# A minibinder on a strand-and-loop face of an aspartyl-tRNA synthetase

## The surface being covered

What does the binder cover? The target is an aspartyl-tRNA synthetase from Henriciella, and the sequence here may be one domain of it. The covered face is made of short strands and the loops between them. It mixes exposed nonpolar and aromatic side chains with clusters of both charges. The binder is a 73-residue minibinder that lays a strand of its own along one target strand and reaches the rest with loops.

Target sequence: MFTSCRLFLSACLIATAWQLATPPAAAQAVKVSQFSGKPVPRFESLRYSKVNGRIGPSGDHQIVWEYERAGLPVLVIKETRDWVQIRDPQGDEVWVHERLLTEPNHVLITRDIILRRKPQTGSIGRAKLQAGVLAELEGCEERWCEVRAGDYRGWVDKPSLWGLNTETAGL

Starting binder sequence: MRRRPRTFFFVVPFRGDSPLPPDLPRFEARTRAEIRRKFRAYLRRLRRAGYPPAGVNVQELTLYRPAAAAARR

Modelled complex:
Amino acid sequence: MFTSCRLFLSACLIATAWQLATPPAAAQAVKVSQFSGKPVPRFESLRYSKVNGRIGPSGDHQIVWEYERAGLPVLVIKETRDWVQIRDPQGDEVWVHERLLTEPNHVLITRDIILRRKPQTGSIGRAKLQAGVLAELEGCEERWCEVRAGDYRGWVDKPSLWGLNTETAGL
Amino acid sequence: MRRRPRTFFFVVPFRGDSPLPPDLPRFEARTRAEIRRKFRAYLRRLRRAGYPPAGVNVQELTLYRPAAAAARR
Repeated sequence: MFTSCRLFLSACLIATAWQLATPPAAAQAVKVSQFSGKPVPRFESLRYSKVNGRIGPSGDHQIVWEYERAGLPVLVIKETRDWVQIRDPQGDEVWVHERLLTEPNHVLITRDIILRRKPQTGSIGRAKLQAGVLAELEGCEERWCEVRAGDYRGWVDKPSLWGLNTETAGL
Repeated sequence: MRRRPRTFFFVVPFRGDSPLPPDLPRFEARTRAEIRRKFRAYLRRLRRAGYPPAGVNVQELTLYRPAAAAARR
């Protein structure tokens, strides 16, 4: 079960981090790609409503995933000239052609949350967003981002989101 | 490529003082007709439970599905 296994791993990592007192330095390494001029790793969005994820960096490689959601946030973890290795929201890693990605424009809601009128705790709610909703990213402040889910626009707290770049999140 | 059922997620609008149901159902469908039928049935349940249809937006399909080879991973 993906969720159960990942929850156990996340809990173990949190507890281990408290005991080790050192951050994982390898996970913090960001380099500018010579192919795109952009940071790696970084979040991007799928450009089209159908994107093939392949096991390797060419059109000759087997398709292992077919993504059916334009805007889906993905983490770019490696680049070549024409192909990009991404990690999807479920943690699977695949290769896609670079033209199938675009600048980040959506985030994934990771838990049931209230979309609020203002970027403040206790602000009037506008909608309840179910975990799994894909929302357009409008912009962020310190702890809050403004998103749009269908016809509903409002503020959600950053920890409920997957797909934020540190630069976009104001870090 | 074989198509798999799509999963749907709800955005449930409310005003801050309006009652909302505590749970948001999840369902899958393969066709637009099936999605419409399940959505209308959910709207009827909301009305009956006292949550008038100020709007329930049906969001989102399954975000991805495995290719046949990937199902073994």

How does the starting binder sit? Its first strand runs beside the target's Arg126 to Gln130, with binder Phe10, Val12 and Phe14 making backbone hydrogen bonds to target Gln130, Lys128 and Arg126. The loop from Pro22 to Arg26 lies over target Lys128 to Ala131. A second loop, around Leu63, faces target Trp65 and Leu72.

How far can all this be trusted? Every structure and every verdict below comes from computation, not from an experiment, so real binding remains unknown. Each variant is compared with the running best, and its swaps carry forward only if it takes that place.

## The Arg26 loop, the second strand and Phe9

What is the expected binding outcome of Arg26Ser with Glu60Gln? In the starting design, binder Arg26 lies lightly against target Gln130 and Ala131, and binder Glu60, on the second strand, just reaches target Arg69.

Result: Probably diminished binding, and the starting design stays the running best. The variant's predicted placement is too uncertain for its contacts to be read. Both swaps remove a charge, which may matter for Glu60 beside a target arginine, but the two effects cannot be separated.

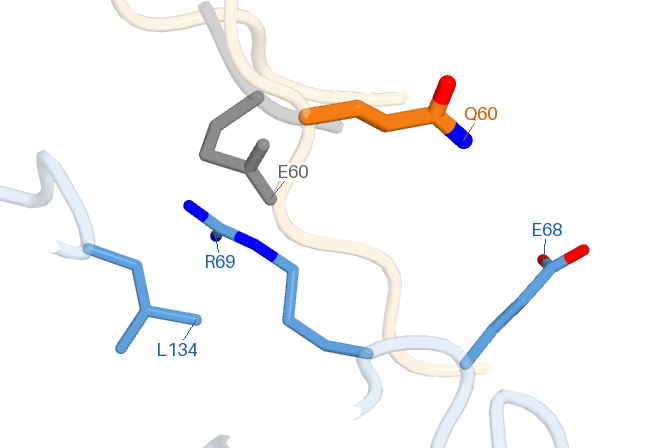
Close-up of Glu60Gln with target Arg69, Glu68 and Leu134; the old side chain is gray, the new one orange and the target's residues blue. Here and below, any dashes link polar atoms that lie close in one sampled model; the text counts only contacts that most of the models share.

Do Leu24Phe and Arg26Ile together hurt or help the binder's binding to the target? Binder Leu24 rests on target Lys128 and Gln130 and makes a backbone hydrogen bond to Gln130. Arg26 has only its light touch on Gln130 and Ala131.

Result: The prediction is that they hurt, and by a large margin, so the running best is unchanged. Again no trustworthy placement emerges. The loop gains a bulky aromatic ring and loses a positive charge; either could be at fault, and this variant cannot say which.

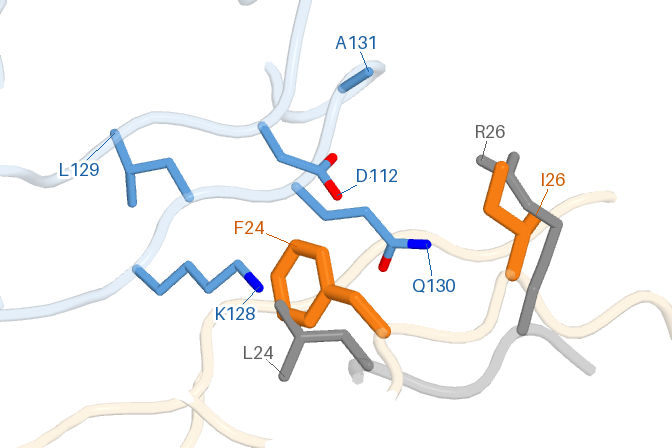
Close-up of Leu24Phe and Arg26Ile with target Asp112, Lys128, Leu129, Gln130 and Ala131.

Is the Phe9Asn variant a weaker or stronger partner for the target? Binder Phe9, on the first strand, covers target Gln130, Ala131, Gly132 and Val133.

Result: Apparently neither; predicted binding is about the same, and the running best stays. Asn9 still sits against Gly132 and Val133 but gives up Gln130 and Ala131, while binder Arg26 gains a salt bridge with target Asp112. A large aromatic side chain is perhaps not essential at position 9.

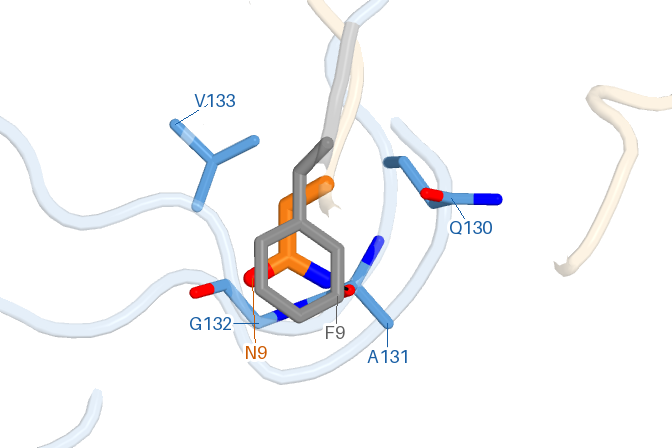
Close-up of Phe9Asn with target Gln130, Ala131, Gly132 and Val133.

## The loop around position 63

What is the expected binding outcome of Glu60Asp with Leu63Lys? Binder Glu60 only grazes target Arg69. Binder Leu63, in the loop after the second strand, rests on target Leu72.

Result: Probably improved binding, and this variant becomes the running best. Lys63 forms salt bridges with target Asp88 and Asp92, hydrogen-bonds to Gln90 and lies along Trp65 and Tyr67. Asp60 has no lasting contact. Binder Leu61 gains Leu134, while Phe9 loses Gln130 and Pro66 loses Trp65. A positive charge facing two aspartates is the likely benefit, though the swaps arrive together.

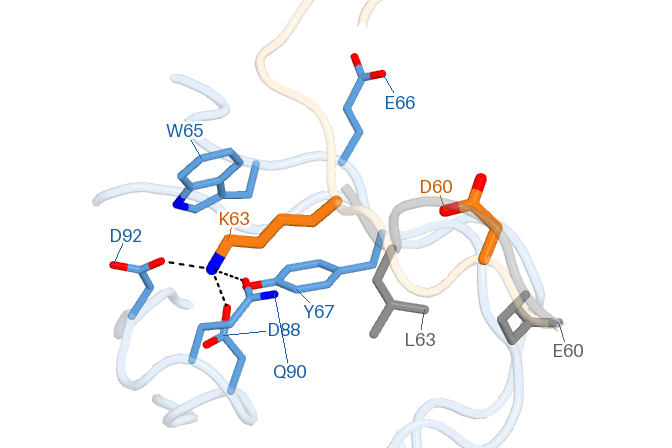
Close-up of Leu63Lys and Glu60Asp with target Trp65, Glu66, Tyr67, Asp88, Gln90 and Asp92, the old binder laid onto the new pose.

Say whether Phe8Met with Arg26Gly hurts or helps the binder's binding to the target. Binder Phe8, early in the first strand, and binder Arg26 each make slight contact with target Gln130.

Result: It hurts, according to the prediction, and badly; the running best holds. The model does not settle on a binding pose, so there are no new contacts to compare. Glycine removes the whole charged side chain at 26, a plausible cost, but the share owed to Met8 is unknown.

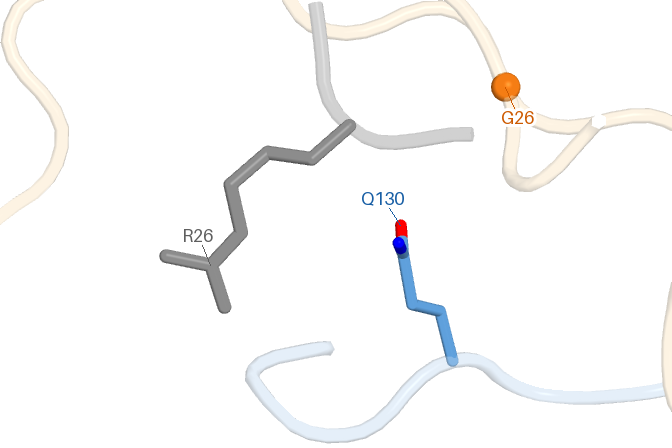
Close-up of Arg26Gly with target Gln130, the variant laid onto the earlier design's pose.

Is the Lys63Ile variant a weaker or stronger partner for the target? In the running best, binder Lys63 bridges to target Asp88 and Asp92, hydrogen-bonds to Gln90 and lies against Trp65 and Tyr67.

Result: Weaker, it appears from the prediction, and Lys63 remains. The variant's pose is not reliable enough to list contacts. This swap stands alone, so the effect belongs to position 63: isoleucine has no charge to offer the two aspartates, which probably explains the loss.

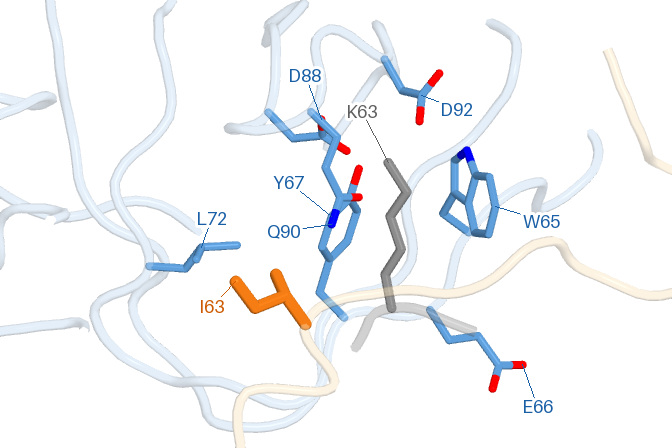
Close-up of Lys63Ile with target Trp65, Glu66, Tyr67, Leu72, Asp88, Gln90 and Asp92, the variant laid onto the earlier design's pose.

## The first strand and the turn that follows it

What is the expected binding outcome of Gly16Glu? Binder Gly16, in the turn just after the first strand, makes only faint contact with target Ile124 and Gly125.

Result: Probably improved binding, and the variant becomes the running best. Glu16 now rests on Ile124. Its negative charge also suits a neighborhood holding target Arg117 and Arg126, a likely contribution even though no salt bridge is seen in this model.

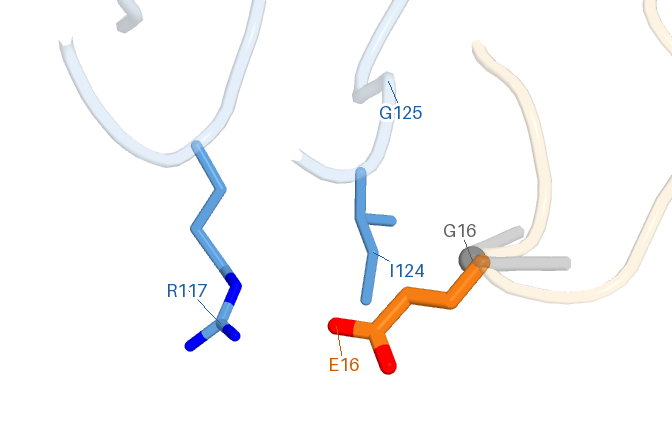
Close-up of Gly16Glu with target Arg117, Ile124 and Gly125.

Does Pro13Ala hurt or help the binder's binding to the target? Binder Pro13, on the first strand, sits against target Tyr152.

Result: It helps, the prediction says, and Ala13 joins the running best. The smaller alanine keeps the contact with Tyr152, and binder Pro21 now reaches target Lys128. These contacts change too little to explain the gain with any confidence.

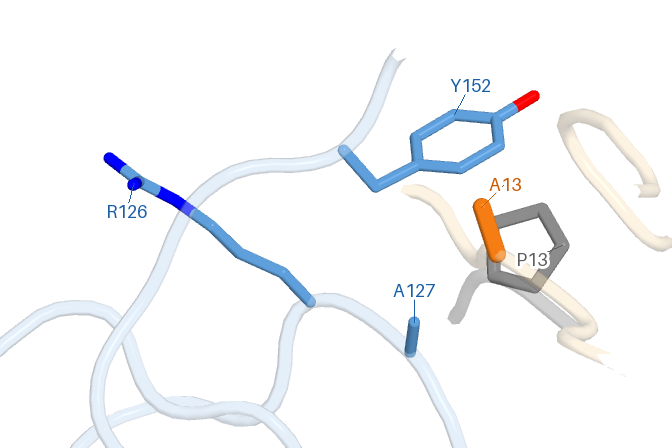
Close-up of Pro13Ala with target Arg126, Ala127 and Tyr152.

Is the variant with Phe10Arg and Asp23Arg a weaker or stronger partner for the target? Binder Phe10 pairs through its backbone with target Gln130 and also covers it with its ring. Binder Asp23, in the following loop, lightly touches target Lys128.

Result: Much weaker, it appears from the prediction, and the running best stands. Arg10 keeps the backbone hydrogen bonds but loses the side-chain packing on Gln130. Arg23 still brushes Lys128, now with like charges facing each other, and Pro21 leaves that lysine. Glu16 gains Arg126 and Leu24 a backbone hydrogen bond to Gln130. Extra positive charge beside a lysine is a likely penalty, but the two swaps are not separated.

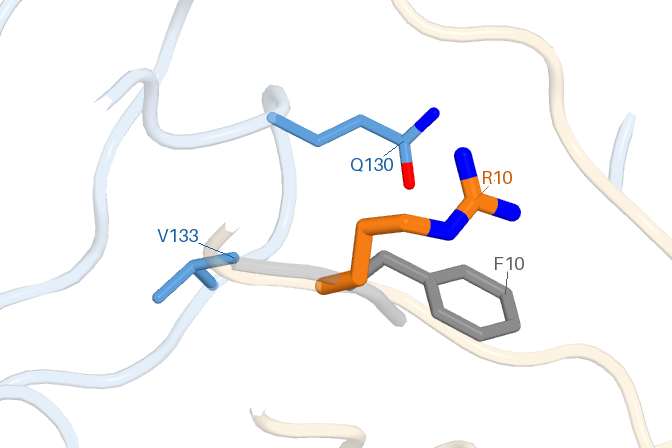
Close-up of Phe10Arg with target Gln130 and Val133, the old binder laid onto the new pose.

What is the expected binding outcome of Glu16His with Leu24Ile? In the running best, modeled afresh, binder Glu16 forms salt bridges with target Arg117 and Arg126 and rests on Ile124. Binder Leu24 lies on Lys128 and Gln130.

Result: Probably diminished binding, by a wide margin, so neither swap is kept. His16 retains only Ile124. Ile24 keeps both of its neighbors and adds a backbone hydrogen bond to Gln130. Binder Arg4 gains a salt bridge with target Glu66, while Pro21 loses Lys128 and Val56 loses a backbone hydrogen bond to Tyr152. Losing the negative charge opposite two arginines is the likelier cause, though Ile24 cannot be cleared.

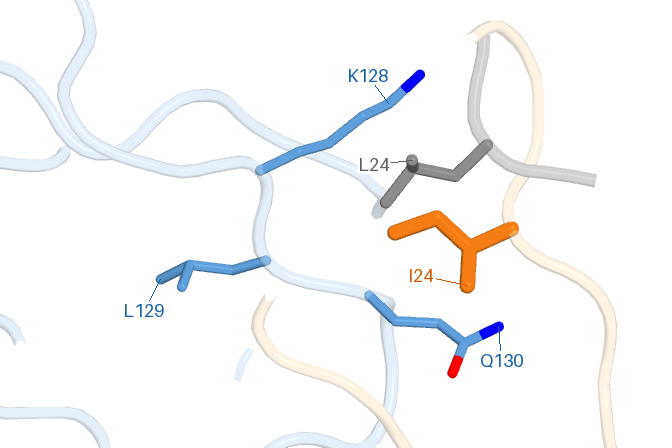
Close-up of Leu24Ile with target Lys128, Leu129 and Gln130.

Say whether Phe9Ala hurts or helps the binder's binding to the target. Binder Phe9 now covers target Ala131, Gly132 and Val133.

Result: It helps, by prediction, and Ala9 enters the running best. Ala9 itself makes only light contact with Gln130 through Val133. Elsewhere, binder Leu24 gains a backbone hydrogen bond to Gln130, Asn57 a hydrogen bond to the backbone of Asp151, and Gln59 one to Arg69; Leu61 gives up Arg69 and Leu134. A small side chain may leave room for these polar contacts.

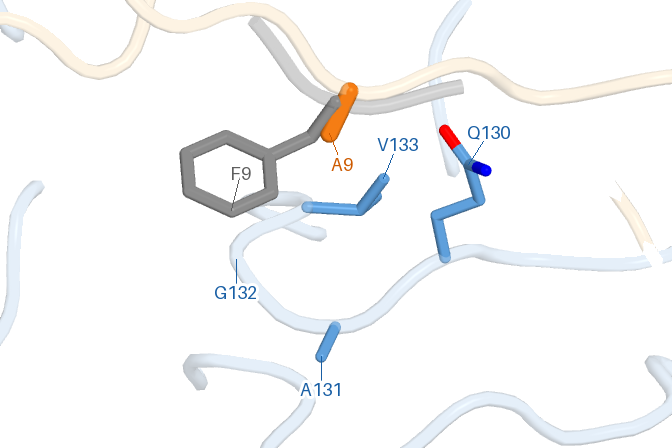
Close-up of Phe9Ala with target Gln130, Ala131, Gly132 and Val133.

Is the Val11Leu variant a weaker or stronger partner for the target? Binder Val11, on the first strand, packs among target Leu129, Val133, Ala149 and Tyr152.

Result: Apparently neither; the predicted binding hardly moves, and Val11 stays. Leu11 keeps Leu129 and Tyr152, picks up Ala127 and drops Val133 and Ala149. Binder Ala9 gains Gly132 and Leu20 gains Lys128, but Asn57 loses its hydrogen bond to Asp151. One nonpolar side chain replaces another, which fits an even trade.

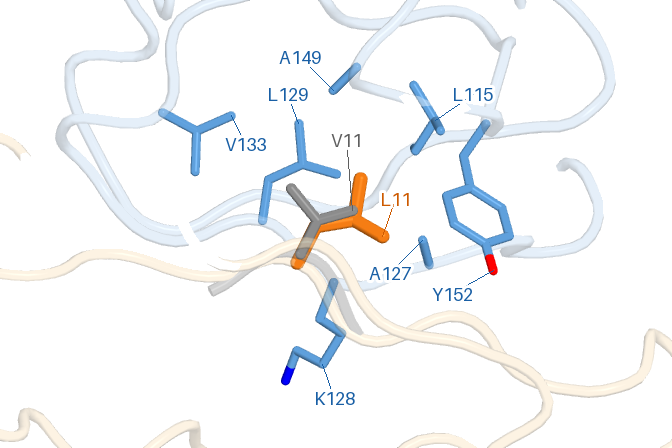
Close-up of Val11Leu with target Leu115, Ala127, Lys128, Leu129, Val133, Ala149 and Tyr152.

## Arg26, Val11 and Tyr64

What is the expected binding outcome of Arg26Leu with Tyr64His? Binder Arg26 now covers target Gln130 and hydrogen-bonds to the backbone of Ala131. Binder Tyr64 pairs through its backbone with target Glu66 and lies on Glu68.

Result: Probably diminished binding, and the running best is untouched. Leu26 still covers Gln130 but cannot make the side-chain hydrogen bond to Ala131, a likely cost. His64 keeps its old contacts and adds a hydrogen bond to Glu68, so position 64 shows no obvious loss, although the pair is tested only together.

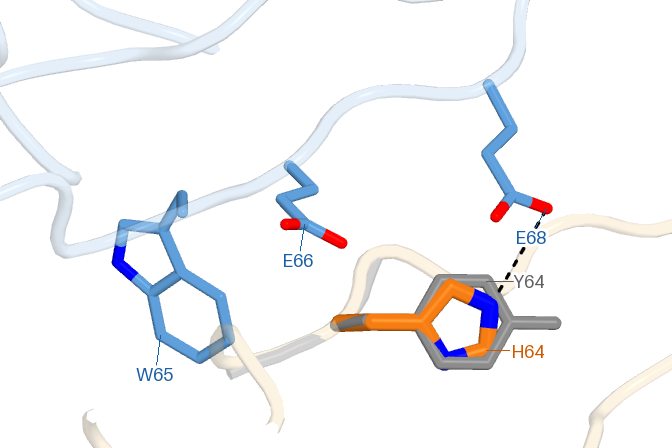
Close-up of Tyr64His with target Trp65, Glu66 and Glu68.

Does Arg26Glu, on its own, hurt or help the binder's binding to the target? The arginine again offers its packing on Gln130 and its hydrogen bond to the backbone of Ala131.

Result: It hurts, the prediction suggests, and Arg26 is retained. Glu26 holds no stable contact with the target. Binder Leu20 gains Gly125, but Leu24 loses its backbone hydrogen bond to Gln130. With target Asp112 nearby, reversing the charge is a probable reason.

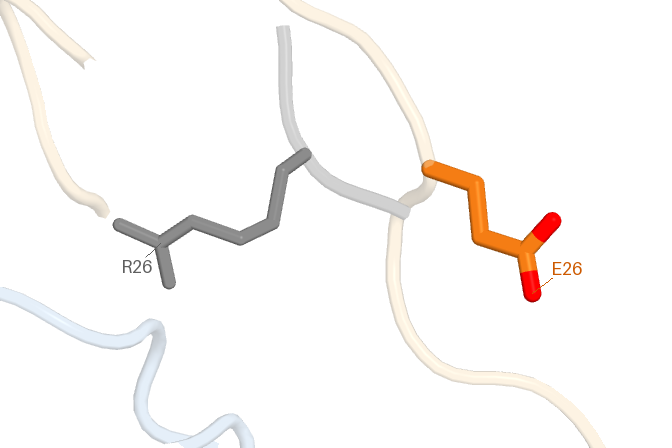
Close-up of Arg26Glu, the old binder laid onto the new pose, with no target residue close enough to be drawn.

Is the variant with Val11Trp and Val56Gly a weaker or stronger partner for the target? Binder Val11 packs among target Leu129, Val133, Ala149 and Tyr152, while binder Val56, on the second strand, only skims Tyr152.

Result: Stronger, it appears from the prediction, and the variant becomes the running best. Trp11 keeps Leu129, Ala149 and Tyr152 and adds Gly150, at the cost of Val133. Gly56 makes no steady contact. Ala9 gains Gly132, and Leu20 gains Gly125 and Lys128; Glu16 leaves Ile124, and the hydrogen bonds from Leu24 and Asn57 disappear. A large aromatic surface against this nonpolar patch is the likely advantage, but the part played by Gly56 is unresolved.

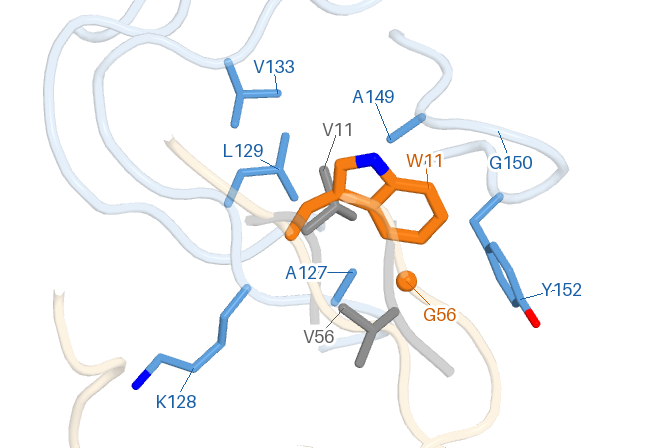
Close-up of Val11Trp and Val56Gly with target Ala127, Lys128, Leu129, Val133, Ala149, Gly150 and Tyr152.

What is the expected binding outcome of Tyr64Arg? Binder Tyr64 holds its backbone pairing with target Glu66 and its packing on Glu68.

Result: Probably unchanged binding, so Tyr64 stays. Arg64 preserves both contacts and adds salt bridges with Glu66 and Glu68. That looks favorable on paper, and the contacts do not show why no gain is predicted.

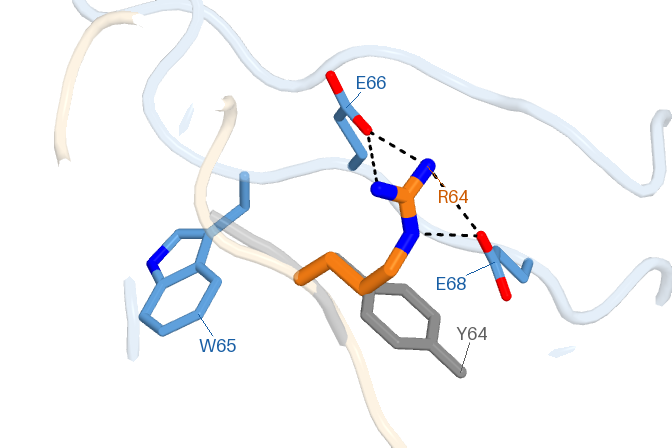
Close-up of Tyr64Arg with target Trp65, Glu66 and Glu68.

Do Phe10Tyr and Asp23Glu together hurt or help the binder's binding to the target? Binder Phe10 has its backbone hydrogen bonds to target Gln130 and its ring against that residue; Asp23 lightly touches Lys128.

Result: Neither, as far as the prediction can tell, and the running best remains. Tyr10 and Glu23 reproduce the old contacts. Ala9 and Trp11 both gain Val133, while Arg26 loses its hydrogen bond to Ala131. Aromatic character at 10 and negative charge at 23 are both preserved, which fits the flat outcome.

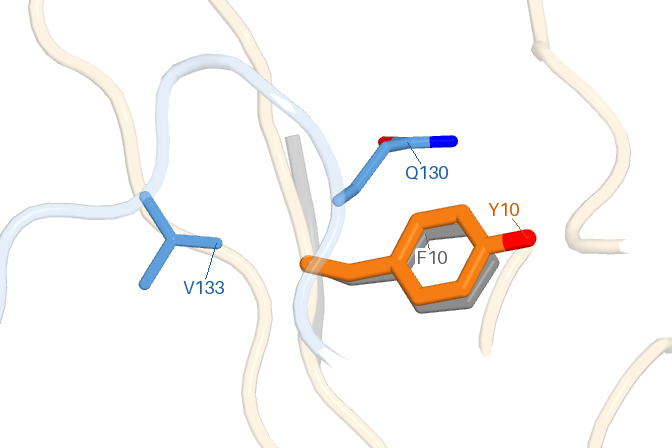
Close-up of Phe10Tyr with target Gln130 and Val133.

## The whole interface and what it asks for

Which design finishes on top? It is the one carrying Phe9Ala, Val11Trp, Pro13Ala, Gly16Glu, Val56Gly, Glu60Asp and Leu63Lys, and its predicted binding is far better than the starting design's.

Final binder sequence: MRRRPRTFAFWVAFREDSPLPPDLPRFEARTRAEIRRKFRAYLRRLRRAGYPPAGGNVQDLTKYRPAAAAARR

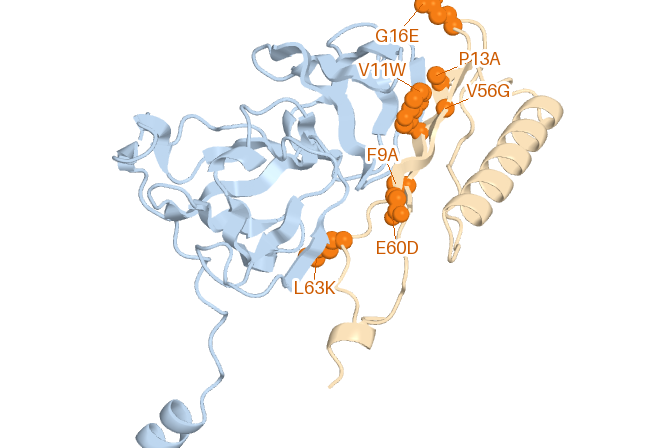
The whole final complex, target pale blue and binder pale orange, with the side chains that differ from the start as orange spheres.

What does this target want from a binder? The predictions favor a first strand paired by backbone with target Arg126, Lys128 and Gln130. Along it, position 9 does well with a small side chain, and position 11 with a large aromatic one over Leu129, Ala149, Gly150 and Tyr152, though that swap came with Val56Gly. Position 10 tolerates Phe or Tyr; Arg there fared badly alongside Arg23. Alanine is preferred to proline at 13.

Where does charge matter? Position 63 wants lysine, facing Asp88 and Asp92. Position 16 favors glutamate near Arg117 and Arg126. Position 26 wants arginine, near Gln130, Ala131 and Asp112: every replacement tried there accompanies a predicted loss, and Glu26 does so alone.

What is best avoided? The predictions speak against a nonpolar residue at 63, a negative charge at 26, and, less certainly, added positive charge beside Lys128. Leu24 is best left alone for now, since both of its replacements came with other swaps. Position 64 appears tolerant, and a new salt bridge there brings no predicted gain, a reminder that an added contact is not always an added benefit.